Interviewer: The target is a DUF1064 domain-containing protein from Oscillatoriales, possibly just one domain of it: MMINKYHAKGQYYDGHYFGSTLEAKVYHLLKKYDDRLLVHPQLTLVNGKKPWRPITWKPDFYSPVFNQYIEVKGALTTEFKFKMQLINYLNPGMIEDIWFVTRNRSYRWQGIYLMNIDEFQRHLKTQEFKVNRRTSTREKSTL

The starting design is a 72-residue minibinder: QFVVEPELEELMKNYPPIAQNIKQALGIAVEKQGNTEEAFKRIQEKFKEILKTSKSDDEVIDRIIQALKELN

Modelled complex:
Amino acid sequence: MMINKYHAKGQYYDGHYFGSTLEAKVYHLLKKYDDRLLVHPQLTLVNGKKPWRPITWKPDFYSPVFNQYIEVKGALTTEFKFKMQLINYLNPGMIEDIWFVTRNRSYRWQGIYLMNIDEFQRHLKTQEFKVNRRTSTREKSTL
Amino acid sequence: QFVVEPELEELMKNYPPIAQNIKQALGIAVEKQGNTEEAFKRIQEKFKEILKTSKSDDEVIDRIIQALKELN
Repeated sequence: MMINKYHAKGQYYDGHYFGSTLEAKVYHLLKKYDDRLLVHPQLTLVNGKKPWRPITWKPDFYSPVFNQYIEVKGALTTEFKFKMQLINYLNPGMIEDIWFVTRNRSYRWQGIYLMNIDEFQRHLKTQEFKVNRRTSTREKSTL
Repeated sequence: QFVVEPELEELMKNYPPIAQNIKQALGIAVEKQGNTEEAFKRIQEKFKEILKTSKSDDEVIDRIIQALKELN
């Protein structure tokens, strides 16, 4: 069991390691809606070119059903803040493709809205309703 | 192609959690300015000033992002 300094014990579910209890709770919520949920996908935000390494980001989940990345954040670290501001500078539309979940209270930080777990649960029900009301196949891919 | 000046490398060590992001931002800025030695030198001087005069990681982040925006 690995314990980070601030927030949680590590947990294993379905062969995946979750670094916090909050992350594990979000996994279980999303799995109710999406059997194809991706855990810990990796994105390259800025390609590398020597001597610069690429800027990568590893969101906690991607849901094909909702076509959304999910980032679970117990605390805003300076590295996370910088990364988010670089993403917003380079590709502002990408922030709209991300749902942010936080531990305690929902709040907004520099144009990013972070939902606490209760609000996120309600959000998923609303989003499922919207997805289910789409009965046509007119839009198949969003990549 | 271009080598980061030793002084700037040392200054980045004062900001361990974000040092790699600072390097990435430097590369972005040089590309936006035409990827020339003159642009690289000028941008490094700006970044050195920011790192020398900032009081926190958050201030460094804000000032670097603002510098990127001003390059247009």

Where do they meet?

Designer: The site includes a helical stretch of the target bearing Thr78, Lys81, Phe82, Lys83, Gln85, Leu86, Tyr89 and Leu90, and a loop and strand region containing Trp52 and Ile55. The binder faces it mainly with helices 2 and 4. Every structure and every effect on binding here is a computational prediction, not a measurement.

Interviewer: Each mutant is compared with the incumbent, the best design so far. How would binding shift if the binder took on D57S?

Designer: It is predicted not to shift. Asp57, on binder helix 4, rests against the target's Thr78, while the shorter serine only grazes it. Neither that contact nor the negative charge seems essential. The starting design remains the incumbent.

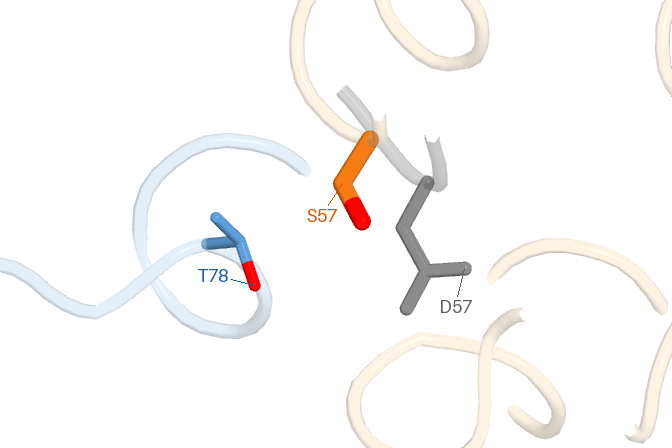
D57S beside the target's Thr78, with the old side chain gray, the new one orange and target residues blue. Dashes in these pictures mark polar contacts in a single prediction; only those that persist from model to model count as bonds in the text.

Interviewer: In what direction, if any, would Q24F move binding?

Designer: In neither, by the prediction. Gln24, on binder helix 2, touches the target's Ile55. Phenylalanine also reaches the target's Leu45, Leu86 and Leu90, while binder Asn21 gains a hydrogen bond to the backbone of target Glu79 and contact with Leu86. The contacts don't explain why this brings no benefit. The binder keeps glutamine.

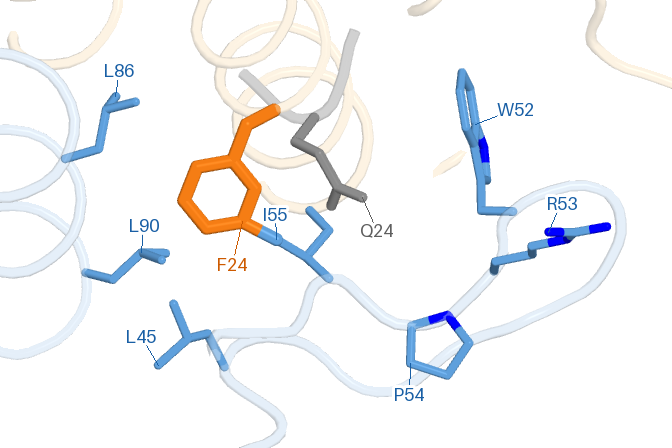
Q24F among target residues including Leu45, Ile55, Leu86 and Leu90.

Interviewer: What happens to binding in the D57H mutant?

Designer: It is expected to stay put. Histidine lies against the target's Thr78 as aspartate does, and binder Ile22 settles against target Phe82. Together with the serine result, this suggests position 57 tolerates changes in size and charge. The edit is not kept.

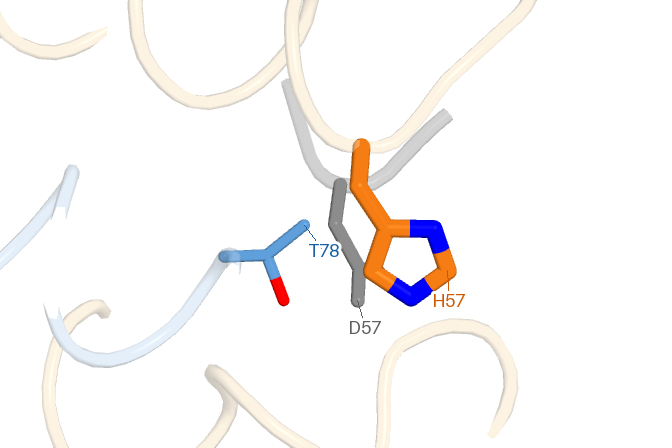
D57H next to the target's Thr78.

Interviewer: Does binding rise after I28Y?

Designer: No, predicted binding falls. Ile28, on binder helix 2, sits against the target's Leu90. Tyrosine keeps that contact and adds target Val46, but binder Ile61 loses touch with target Thr78. The long ring may disturb how the binder seats across the site, so isoleucine stays.

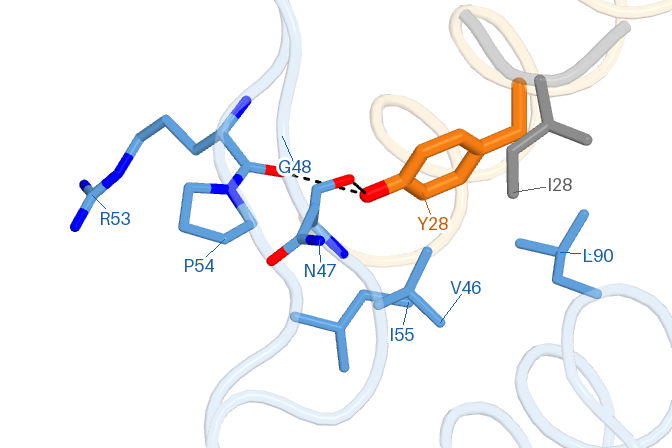
I28Y with target residues including Val46, Ile55 and Leu90.

Interviewer: Which direction does binding move with K23S?

Designer: Nowhere; the prediction is flat. Lys23, on binder helix 2, only brushes the target's Trp52, and serine makes no lasting target contact. There is apparently little to lose by shortening it. The incumbent stands.

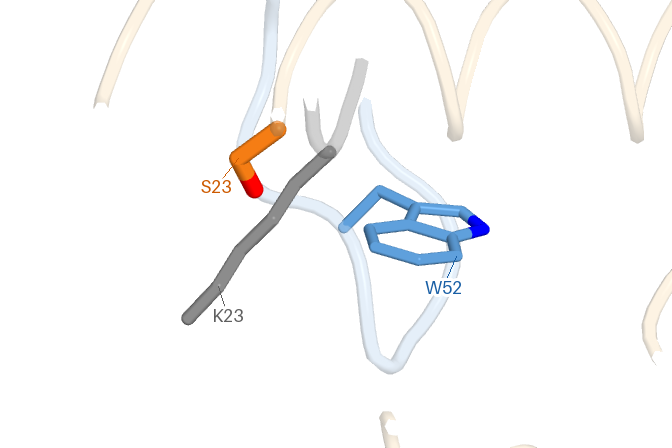
K23S near the target's Trp52.

Interviewer: How would binding shift with I61L?

Designer: It is predicted to weaken sharply. Ile61, on binder helix 4, spans the target's Thr78 and Phe82, whereas leucine holds only Phe82. Binder Ile18 also loses both of those partners, and binder Ile28 trades target Leu90 for Leu86. New hydrogen bonds, from binder Asn21 and Asp58 to target Glu79 and Thr78 respectively, don't compensate. Moving the side chain's branch one carbon outward seems to unsettle the surrounding packing, and the edit is dropped.

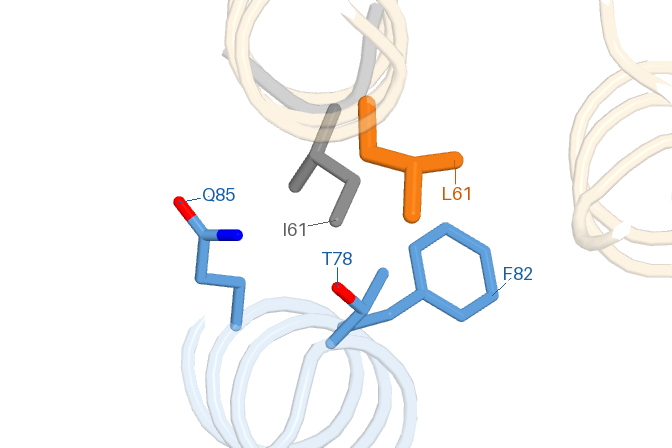
I61L with the target's Thr78, Phe82 and Gln85.

Interviewer: In what direction, if any, would K23T move binding?

Designer: Computed binding stays where it is. Like serine, threonine gives up lysine's glancing touch on the target's Trp52 and finds no stable partner. Binder position 23 looks peripheral, and the incumbent is unchanged.

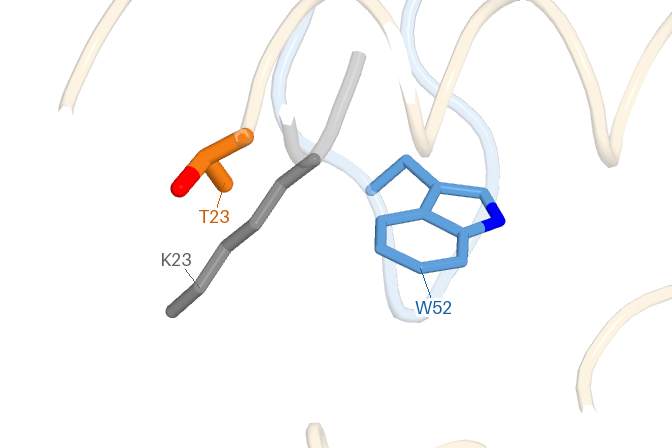
K23T near the target's Trp52.

Interviewer: What happens in the Q24K mutant?

Designer: Binding is expected to hold level. Lysine leans on the target's Ile55 as glutamine does, presumably through its hydrocarbon stem. Binder Asn21 again picks up the target's Glu79 backbone and Leu86, and again no advantage follows. Glutamine stays.

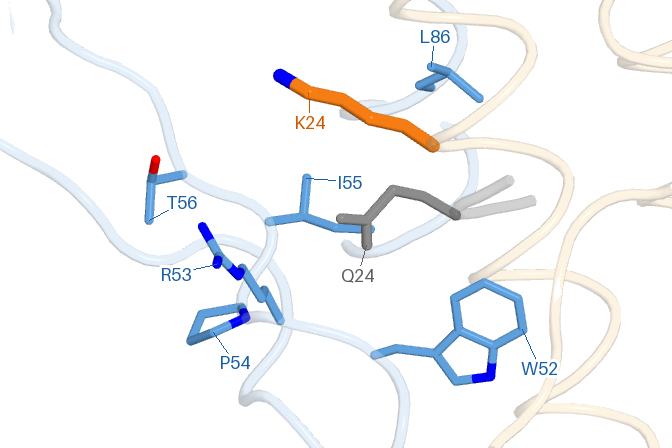
Q24K with target residues including Trp52, Ile55 and Leu86.

Interviewer: Does binding rise after I22M?

Designer: No, it stays flat in the prediction. Ile22, on binder helix 2, just skims the target's Phe82, and flexible methionine makes fuller contact with the ring. That seems to be accommodated without adding much, so the edit is left out.

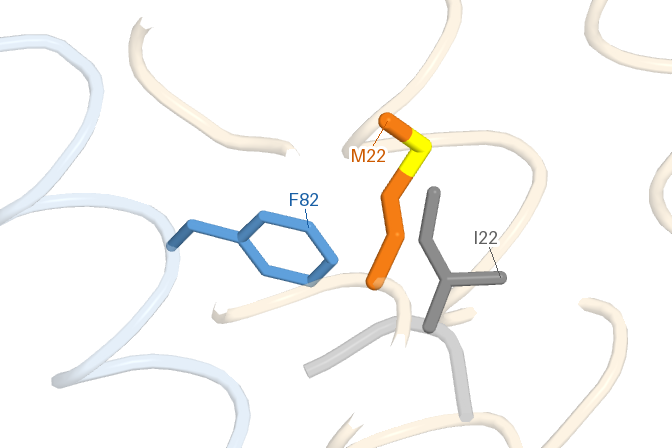
I22M beside the target's Phe82.

Interviewer: Which way does binding move with L68I?

Designer: Downward, as modelled. Leu68, on binder helix 4, nestles against the target's Tyr89 and hydrogen-bonds to it through its own backbone. Isoleucine retains the packing but loses the bond. Branching closer to the backbone may shift the local geometry enough to break it. Leucine stays.

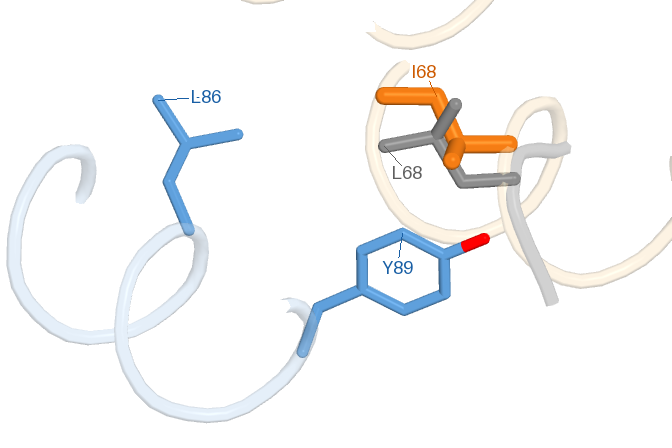
L68I with the target's Leu86 and Tyr89.

Interviewer: How would binding shift if the binder took on I61T?

Designer: It is predicted to stay about the same. Threonine keeps the target's Phe82 and lets go of Thr78, which gains a hydrogen bond from binder Asp57. Leucine loses Thr78 too, so that loss alone cannot explain its much poorer result. Threonine branches at the first side-chain carbon, like isoleucine, and that shape may preserve the neighbouring packing. The incumbent keeps Ile61.

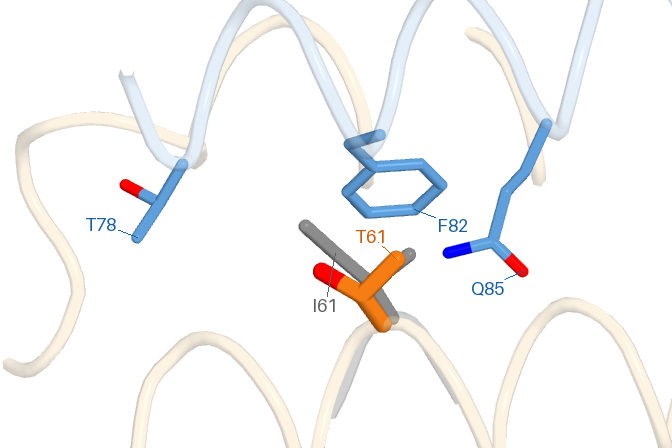
I61T with the target's Thr78, Phe82 and Gln85.

Interviewer: In what direction, if any, would Q24E move binding?

Designer: Upward, by the prediction. Glutamate preserves glutamine's contact with the target's Ile55 and adds a salt bridge to target Lys83. The two side chains are nearly the same shape, and neither phenylalanine nor lysine helps here, so the negative charge is the likely cause. This mutant becomes the incumbent.

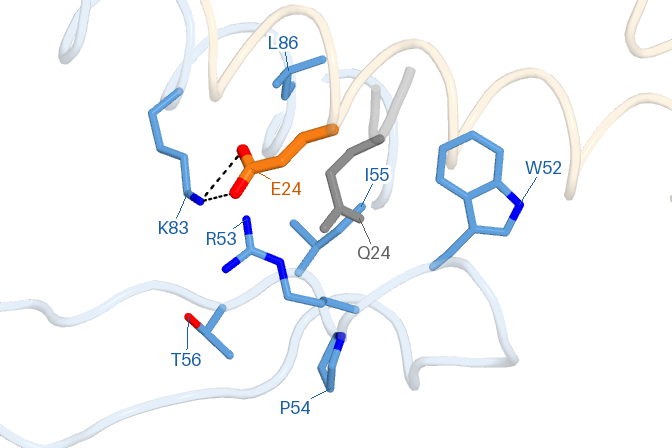
Q24E with target residues including Ile55, Lys83 and Leu86.

Interviewer: What happens to binding in the Q20K mutant?

Designer: It is expected to stay put. Neither glutamine nor lysine at this spot on binder helix 2 holds a target contact. Elsewhere, binder Phe2 meets target Pro51 and binder Asn35 hydrogen-bonds to target Trp52, without evident benefit. The edit is not carried forward.

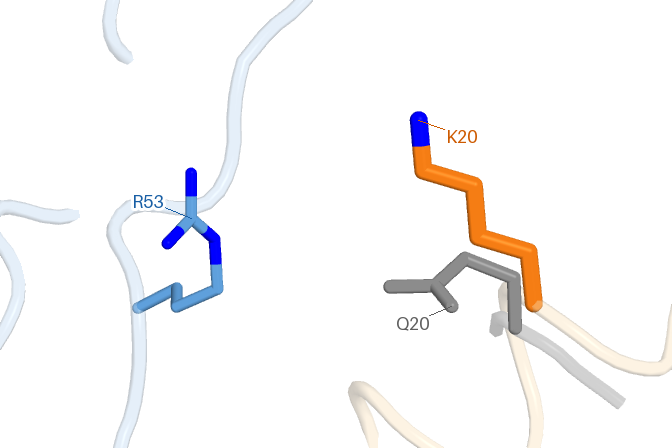
Q20K with the target's Arg53.

Interviewer: Does binding rise after I22Y?

Designer: No, it is predicted to fall steeply. In the current incumbent, Ile22 rests against the target's Phe82, but tyrosine hardly touches that ring. Binder Ile28 also loses target Tyr89, though binder Asp62 gains a hydrogen bond to target Gln85. Since methionine is tolerated, the trouble may be fitting a broad, rigid ring into this space. Isoleucine stays.

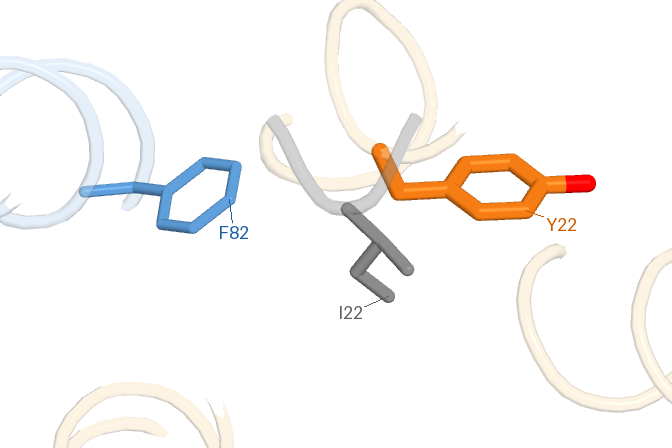
I22Y beside the target's Phe82.

Interviewer: Which direction does binding move with N21Y?

Designer: Far downward, as computed. Asn21, on binder helix 2, lies against the target's Phe82. Tyrosine touches that residue plus the target's Glu79, Lys83 and Leu86, so the contacts alone don't explain the drop. One possibility is that a large ring crowds a place suited to a small polar side chain. The edit is dropped.

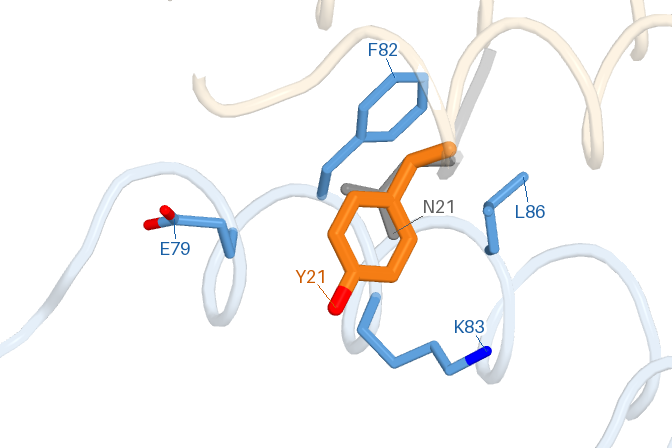
N21Y among the target's Glu79, Phe82, Lys83 and Leu86.

Interviewer: How would binding shift with G27I?

Designer: It is predicted to strengthen. Gly27, on binder helix 2, has no side chain and scarcely reaches the target's Trp52. Isoleucine presses against both Trp52 and Ile55 of the target, plausibly filling a hydrophobic gap. Replacing glycine may also steady the helix. G27I joins Q24E in the incumbent.

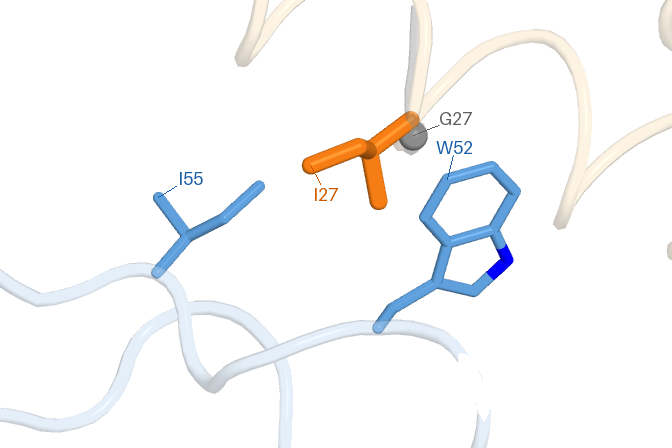
G27I with the target's Trp52 and Ile55.

Interviewer: In what direction, if any, would E31M move binding?

Designer: Upward, in the prediction. Glu31, on binder helix 2, only grazes the target's Lys49 and Trp52, forming no salt bridge. Methionine lies against both and reaches target Val46. Its flexible, nonpolar chain probably suits the valine, the tryptophan ring and the lysine's hydrocarbon stem. Hydrogen bonds also appear from binder Asn35 to the backbone of target Lys50, and from binder Asp57 to target Thr78. The incumbent takes on E31M.

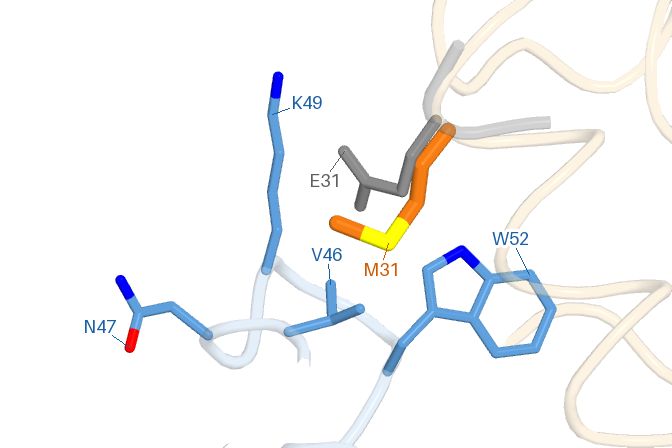
E31M with the target's Val46, Asn47, Lys49 and Trp52.

Interviewer: What happens in the V30A mutant?

Designer: Modelled binding holds steady. Val30, on binder helix 2, makes only a faint contact with the target's Trp52, and alanine has no persistent one. Despite adjoining position 31, it appears to contribute little to the interface. Valine stays.

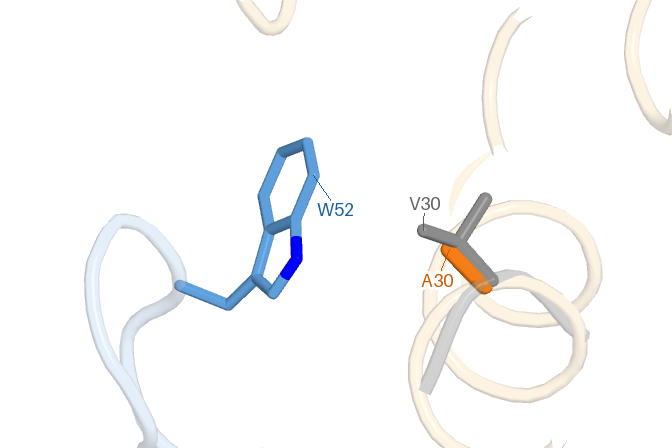
V30A near the target's Trp52.

Interviewer: Does binding rise after I65R?

Designer: No, a large fall is predicted. Ile65, on binder helix 4, fits against the target's Phe82, Gln85 and Leu86. Arginine retains only Gln85, and binder Asp57 loses its hydrogen bond to target Thr78. A long, charged side chain is probably a poor match for this largely hydrophobic patch. The edit is not kept.

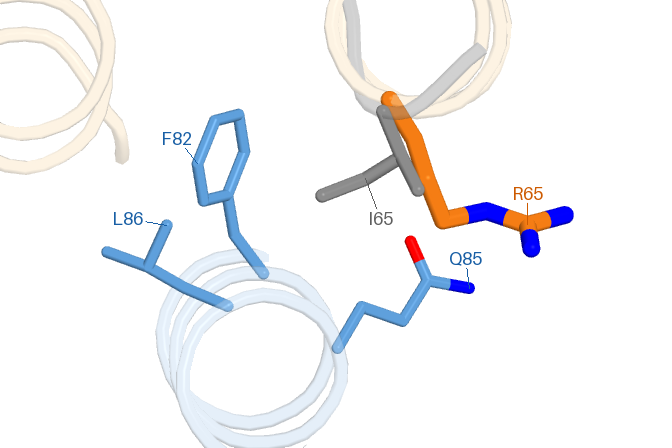
I65R with the target's Phe82, Gln85 and Leu86.

Interviewer: Which design comes out best overall?

Designer: Q24E+G27I+E31M, which is predicted to bind far better than the start and has a confidently modelled interface. Its sequence is: QFVVEPELEELMKNYPPIAQNIKEALIIAVMKQGNTEEAFKRIQEKFKEILKTSKSDDEVIDRIIQALKELN

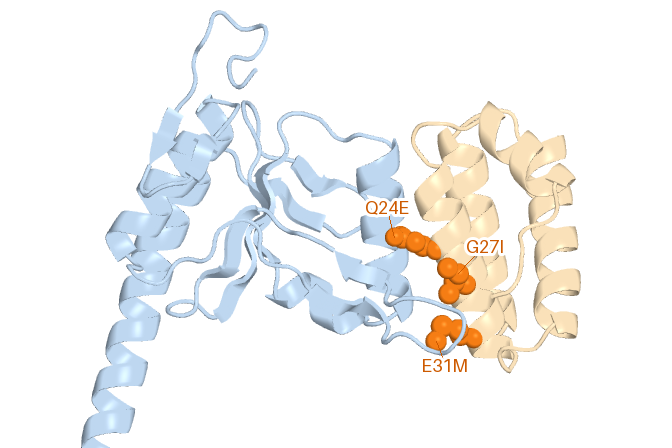
The whole final complex, with the target pale blue, the binder pale orange and the side chains of Q24E+G27I+E31M as orange spheres.

Interviewer: What does this target want from a binder?

Designer: The predictions favor well-fitted nonpolar side chains alongside a matched charge. On binder helix 2, that means Ile27 and Met31 covering the target's Trp52 and its neighbours, Ile28 against target Tyr89 and Leu90, and an acidic residue at 24 to pair with target Lys83.

Around the target's Phe82, they favor keeping the binder's compact Asn21, an aliphatic or flexible nonpolar residue at 22, a beta-branched one at 61 and hydrophobic Ile65. Binder Leu68 is preferred beside target Tyr89, where its backbone makes a hydrogen bond. Binder Ile18 and Ile64 also touch target Phe82, and binder Asp58 pairs with target Lys81, though no mutant tests them directly. Binder positions 20, 23, 30 and 57 accept the substitutions tried.

The predictions argue against tyrosine at binder positions 21, 22 and 28, arginine at 65, and swapping leucine and isoleucine at 61 or 68. At this site, shape and chemistry appear to matter more than how much of the target a side chain touches.